User: What surface of the target does the binder cover?

Expert: The binder, a nanobody, covers a largely helical face of a cyanobacterial tetratricopeptide repeat protein, where hydrophobic side chains mix with polar ones. The structures and outcomes here are all computed, with nothing measured.

User: The target sequence is: MKNYIENELDNPKSWYSQAEILFNLGCYEEALAKCNETLTIQPDHYTAWVLRGSALTHLNCYPQALTSFEKALKIQPDDKTALLFKGLALHHLGRYKYAYTTYNQVLGTQKPSIWQKLIQLLQGLVHPSAVKLG

The starting nanobody, numbered sequentially along its chain, is: QVQLVESGGGLVQAGGTLKLSCAASGSISFILGTAWYRQAPGKQRELVASILNGVFTVYADSVKGRFTISKDNAENTLYLRMNSLKPEDTAVYYCKATTLSDRGVTDYWGQGTQVTVSS

Co-folded model of the target and the binder:
């Protein structure tokens, strides 16, 4: 077998890095494919699930994006990145009550950051008397 | 490992237009979002506009309808087009990029570009 050589492109450690590069270039279908390859070998790869959901969001595949963010949250249940992106996907699907609940999970046990400011602006735009922090 | 360089600031009369640019370079991880902030003398830095996940745009109430944020992925450049400028828009404008890696979320800031709006 001439091709026993480990190929850098087939190296699972490099698949996620390729997905990052492709995503940042706007090549969302290719990034999604590399995320899927990564997740086949390492199904508990948190950032690959978030990147997959983000790529699917760009492809207007919101139900599948939501699934990806929920998988990320099974790995890190309190992660503000995945919670915010889940909320935005729910918002796009018109599921506003669930989106508000998700945004409230992200609101401020930490110092103000871009996430907290974005959440506060979204809360002000969508539901001024929103569901309490959860 | 990420450098952000703002440009396009300057002096403009009230009602005028400016376009700010922010060029990103270096070793770039998964970009979660990009934003413009501003800080007037004696005031806290405030969010002006952001693009989250490359698709969701958010604007501060004070700039809605006047400012437009956009990004060119091929040039890795973030823009802020500012129309109908007012003296209260006078501030140093900062570009921010937020990335996700296995070490978590990291914020990168530019050095800022001055915008001055005269009445």
């Amino acid at each position: 077998m001439k091709n026993y050589i480990e190929n850098e492109l087939d190296n699972p450690k490099s698949w996620y890095s390729q997905a990052e590069i492709l995503f940042n270039l706007g090549c969302y279908e290719e990034a999604l494919a590399k995320c899927n390859e990564t997740l086949t070998i390492q199904p508990d790869h948190y950032t690959a699930w978030v990147l997959r959901g983000s790529a699917l969001t760009h492809l207007n595949c919101y139900p599948q994006a939501l699934t990806s963010f929920e998988k990320a949250l099974k790995i890190q249940p309190d992660d503000k990145t995945a919670l915010l992106f889940k909320g935005l996907a729910l918002h796009h699907l018109g599921r506003y009550k669930y989106a508000y609940t998700t945004y409230n999970q992200v609101l401020g046990t930490q110092k103000p950051s871009i996430w907290q400011k974005l959440i506060q602006l979204l809360q002000g735009l969508v539901h001024p008397s929103a569901v309490k922090l959860g | 490992q990420v450098q952000l360089v703002e440009s396009g600031g300057g002096l403009v009369q009230a009602g005028g237009t400016l376009k700010l640019s922010c060029a990103a370079s270096g070793s770039i991880s998964f970009i979660l979002g990009t934003a413009w902030y501003r800080q007037a003398p004696g005031k806290q830095r405030e969010l002006v506009a952001s693009i989250l996940n490359g698709v969701f745009t958010v604007y501060a109430d004070s700039v809605k309808g006047r400012f437009t944020i956009s990004k060119d992925n091929a040039e890795n450049t973030l823009y802020l087009r500012m129309n109908s400028l007012k003296p209260e828009d006078t501030a140093v404008y900062y570009c921010k990029a937020t990335t996700l890696s296995d070490r978590g979320v990291t914020d990168y800031w530019g050095q800022g570009t001055q915008v001055t709006v005269s009445s």

Is binding lost with G33L in the nanobody?

Expert: Yes, predicted binding declines sharply. G33, in CDR1, has no stable contact with the target, and with leucine there the complex cannot be modelled reliably. There may be no room for a bulky side chain, so glycine stays.

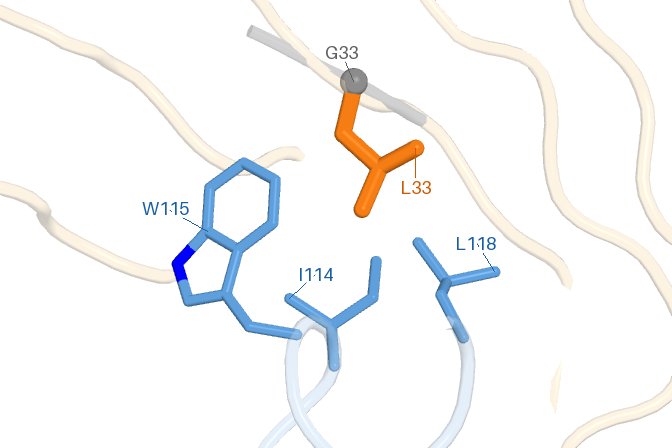
G33L overlaid on the earlier design's pose near target I114, W115 and L118, with the old residue gray, the new one orange and the target blue. In every panel, a dashed line is a polar contact in that particular model; the text counts only contacts that most of the models share.

User: Does L52G give the target a stronger partner than the running best?

Expert: No, a far weaker one is predicted. In CDR2, L52 nestles against target L84, F85, L88, W115 and L118, and the glycine mutant has no dependable placement. Removing the side chain probably leaves a hole against this hydrophobic patch. Leucine stays.

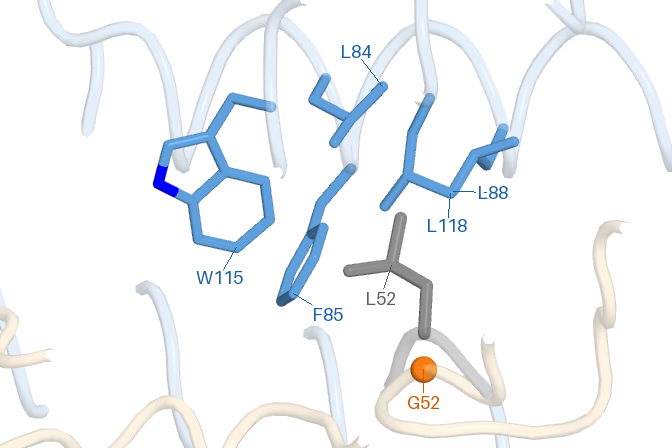
L52G overlaid on the earlier design's pose, with target L84, F85, L88, W115 and L118.

User: Is V55I bad news for binding?

Expert: No, good news: predicted binding rises. V55 in CDR2 rests against target H58, while the longer isoleucine also reaches T57. That added packing seems to outweigh a lost hydrogen bond between framework N73 and target Y28. This mutant becomes the running best.

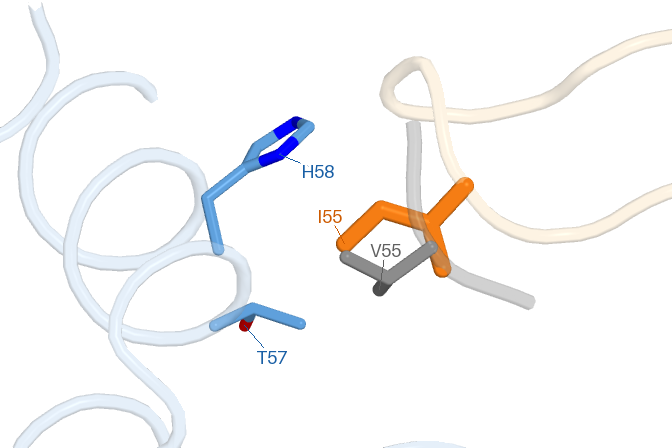
V55I beside target T57 and H58.

User: Is binding lost with N53D?

Expert: Yes, it declines in the prediction. Like asparagine, aspartate at this CDR2 position hydrogen-bonds to target S54, keeps a backbone bond to H58 and touches F85. But it packs less against S54, and binder I55 loses T57. A charge may be costly to bury beside an aromatic ring, so N53 stays.

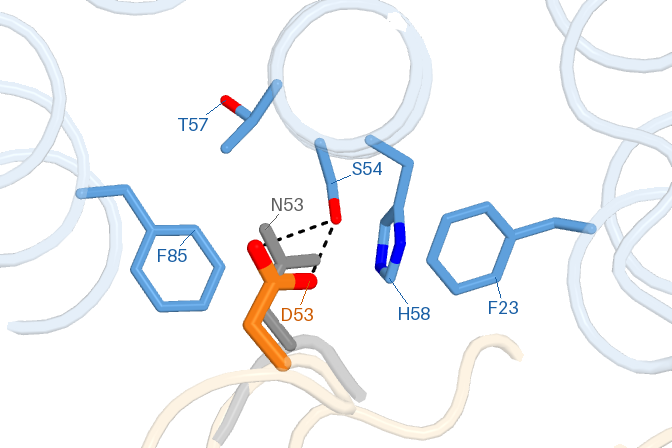
N53D among target F23, S54, T57, H58 and F85.

User: Does R103S make a stronger partner?

Expert: No, the prediction is for an equivalent one. Neither side chain at this CDR3 position engages the target consistently, which probably explains why the charge is dispensable. The running best is unchanged.

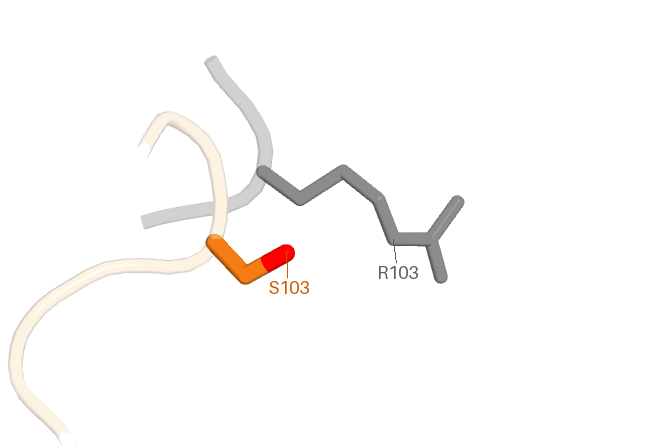
R103S, with no target residue near enough to draw.

User: Is F30M bad news?

Expert: No, it's neutral news for predicted binding. F30 in CDR1 lies against target E20, F23, V50, L51 and S54. Methionine keeps F23, V50, L51 and the backbone hydrogen bond to E20, suggesting that a flexible hydrophobic chain can supply the packing that matters. With no gain, F30 stays.

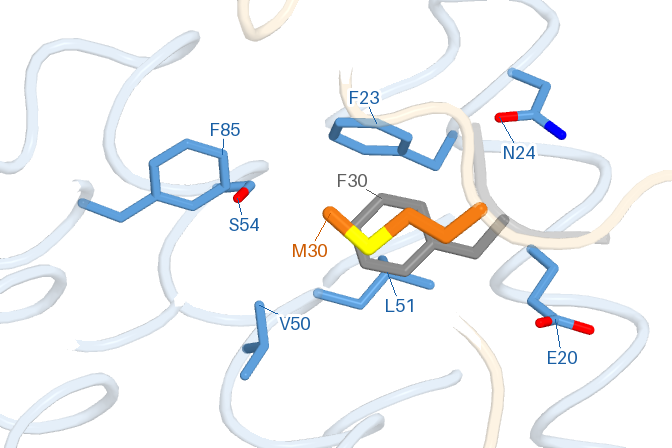
F30M with target E20, F23, N24, V50, L51, S54 and F85.

User: Is binding lost with L100Q?

Expert: Yes, the computed decline is large. L100 in CDR3 sits against target T47 and V50. Glutamine instead hydrogen-bonds to T81, and the nanobody shifts on the target. The polar contact apparently cannot replace the hydrophobic fit, so the edit is dropped.

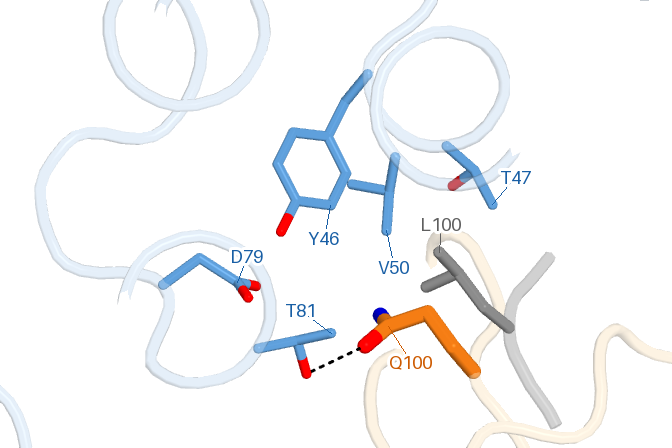
L100Q near target Y46, T47, V50, D79 and T81.

User: Does F56Y give the target a stronger partner?

Expert: Yes, a stronger one is predicted. F56 in CDR2 leans on target L88. Tyrosine keeps that contact and adds both packing and a hydrogen bond with H92, so its hydroxyl is the likely source of the gain. The running best now carries V55I+F56Y.

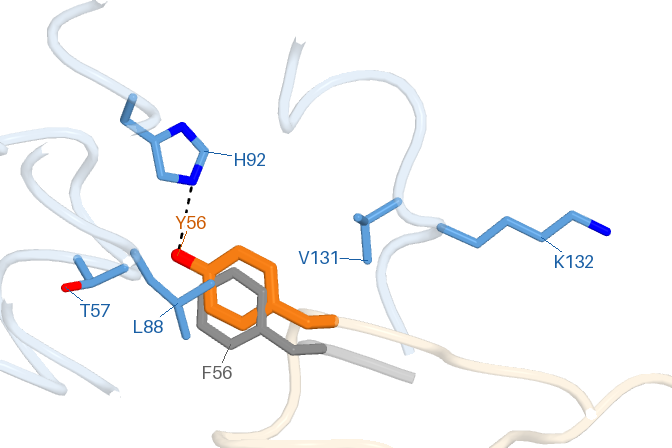
F56Y with target T57, L88, H92, V131 and K132.

User: Is I55T bad news for binding?

Expert: Yes, predicted binding suffers badly. Isoleucine covers target T57 and H58, whereas the threonine mutant settles into no trustworthy pose. Threonine is shaped much like the original valine, so its polarity is the likely problem. I55 stays.

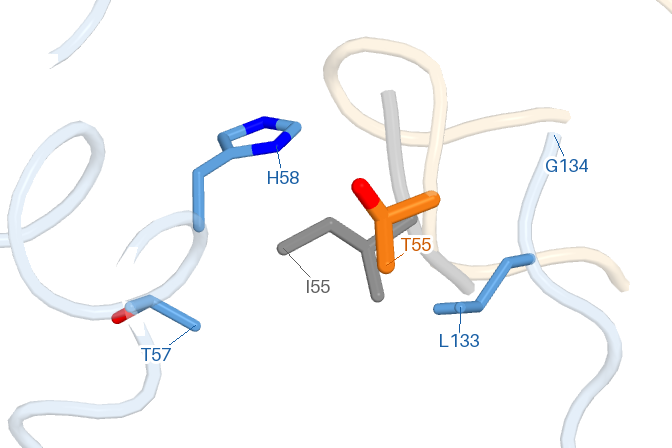
I55T overlaid on the earlier design's pose, with target T57, H58, L133 and G134.

User: Is binding lost with D102G?

Expert: No, it's predicted to be preserved. Aspartate and glycine at this CDR3 position both just graze target T47, so the acid seems to contribute little. The running best keeps D102.

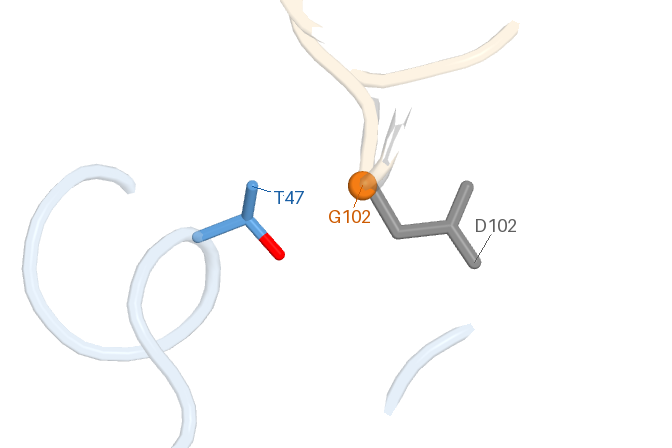
D102G near target T47.

User: Does S29G make a stronger partner?

Expert: No, an equivalent one in the model. This CDR1 residue hydrogen-bonds to target N24 through its backbone, which glycine can do too. Neighbouring F30 loses its backbone bond to target E20 at no evident cost. The edit is not carried forward.

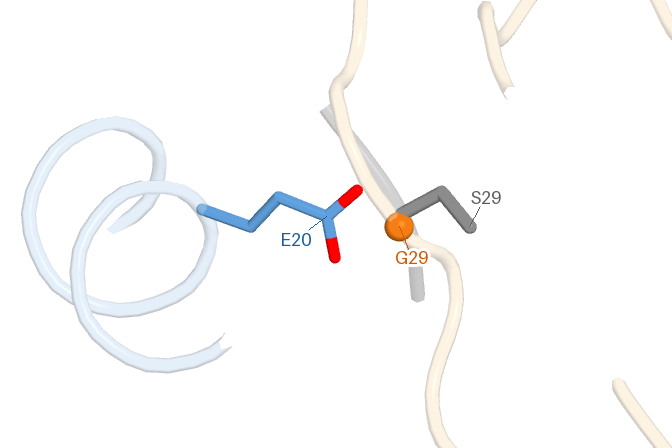
S29G near target E20.

User: Is L32I bad news?

Expert: No, good news: computed binding rises. Both side chains at this CDR1 position meet target T81 and F85, so the contacts don't explain the gain. Isoleucine branches nearer the backbone and might steady the loop. The running best becomes L32I+V55I+F56Y.

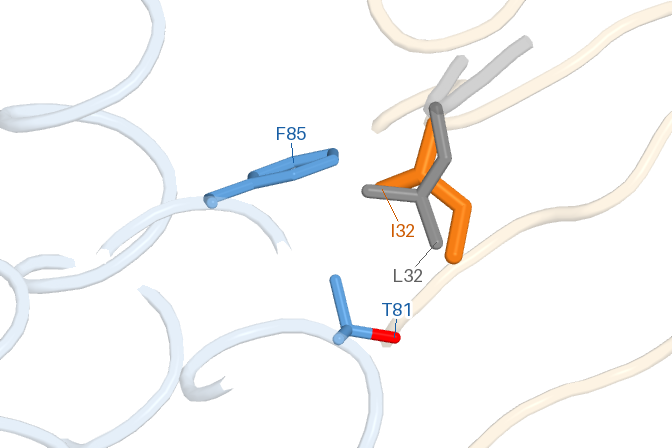
L32I against target T81 and F85.

User: Is binding lost with Y59E?

Expert: No, it's expected to hold steady. Tyrosine at this CDR2 position only brushes target K117, and glutamate only brushes L121, suggesting a peripheral site. Binder I32 picks up target W115 without a clear benefit, and Y59 stays.

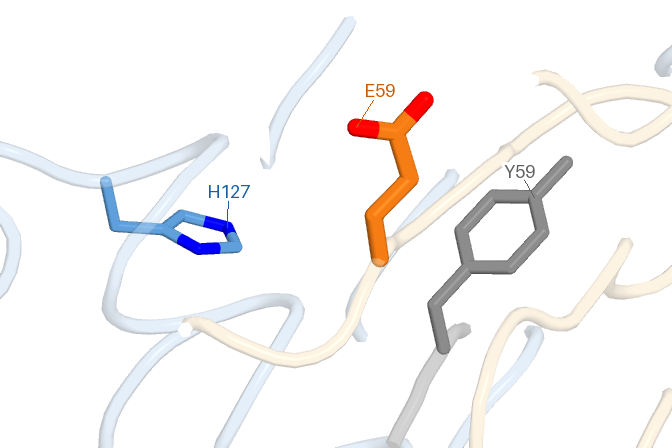
Y59E near target H127.

User: Does Y56E give the target a stronger partner than the running best?

Expert: No, an equivalent one is predicted. Glutamate keeps both the contact with target L88 and the hydrogen bond to H92, so reaching that histidine with a polar group may matter more than having a ring. Nearby, binder L52 loses target L84 and F85, binder V58 loses L118, and both gain L122. Tyrosine stays.

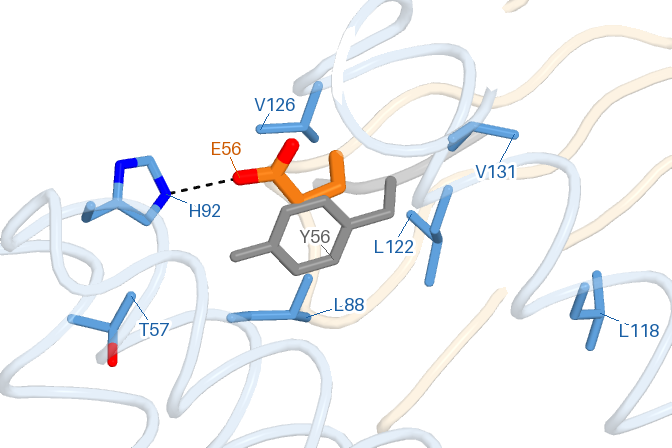
Y56E with target T57, L88, H92, L118, L122, V126 and V131.

User: Is I55A bad news for binding?

Expert: Yes, modelled binding suffers. Alanine loses target T57 and scarcely reaches H58. Binder Y56 moves against T57 and loses its bond to H92, while binder L52 gives up L84 and F85. New contacts from L52 to target L88 and from V58 to target L122 do not appear to compensate. Alanine is probably too small, so I55 stays.

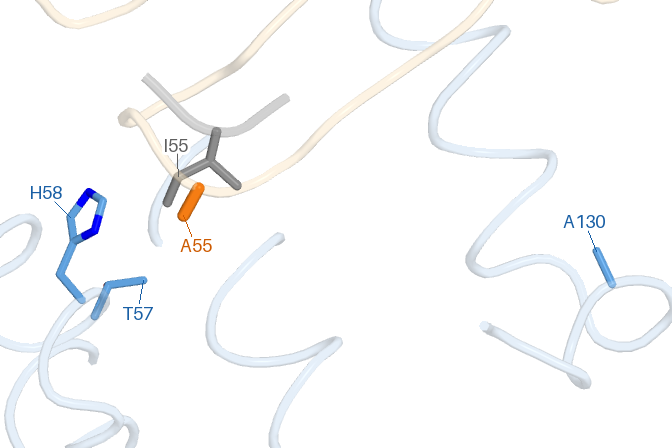
I55A with target T57, H58 and A130.

User: Which design is best overall?

Expert: L32I+V55I+F56Y, which has a confidently modelled interface and is predicted to bind far better than the start.

Its sequence is: QVQLVESGGGLVQAGGTLKLSCAASGSISFIIGTAWYRQAPGKQRELVASILNGIYTVYADSVKGRFTISKDNAENTLYLRMNSLKPEDTAVYYCKATTLSDRGVTDYWGQGTQVTVSS

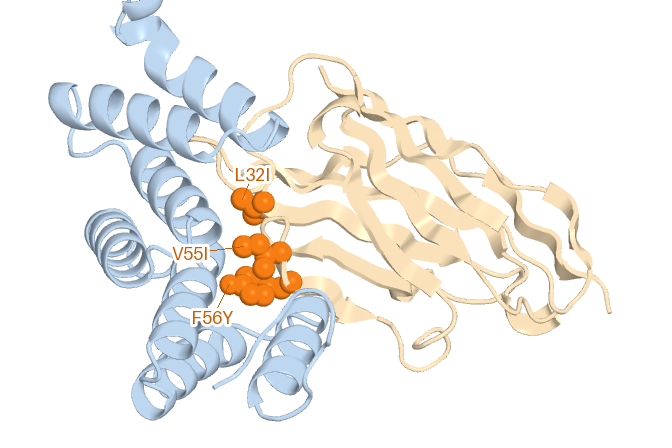
The final complex, with the target pale blue, the binder pale orange and the changed side chains as orange spheres.

User: What does this target want from a binder?

Expert: The predictions favor hydrophobic packing supported by a few hydrogen bonds. That means phenylalanine or methionine at binder position 30 against target F23, V50 and L51, and isoleucine at 32 against T81 and F85. They favor leucine at 52 on the patch around F85, W115 and L118, isoleucine at 55 over T57 and H58, and leucine at 100 against T47 and V50.

For polar contacts, they favor neutral asparagine at binder position 53 for target S54, and tyrosine or glutamate at 56 for H92. CDR1 meets target N24 through its backbone, and binder positions 29, 59, 102 and 103 tolerate the edits tried.

They argue against bulk at binder position 33, stripping the side chain from 52, a negative charge at 53, a small or polar residue at 55, and a polar replacement for L100.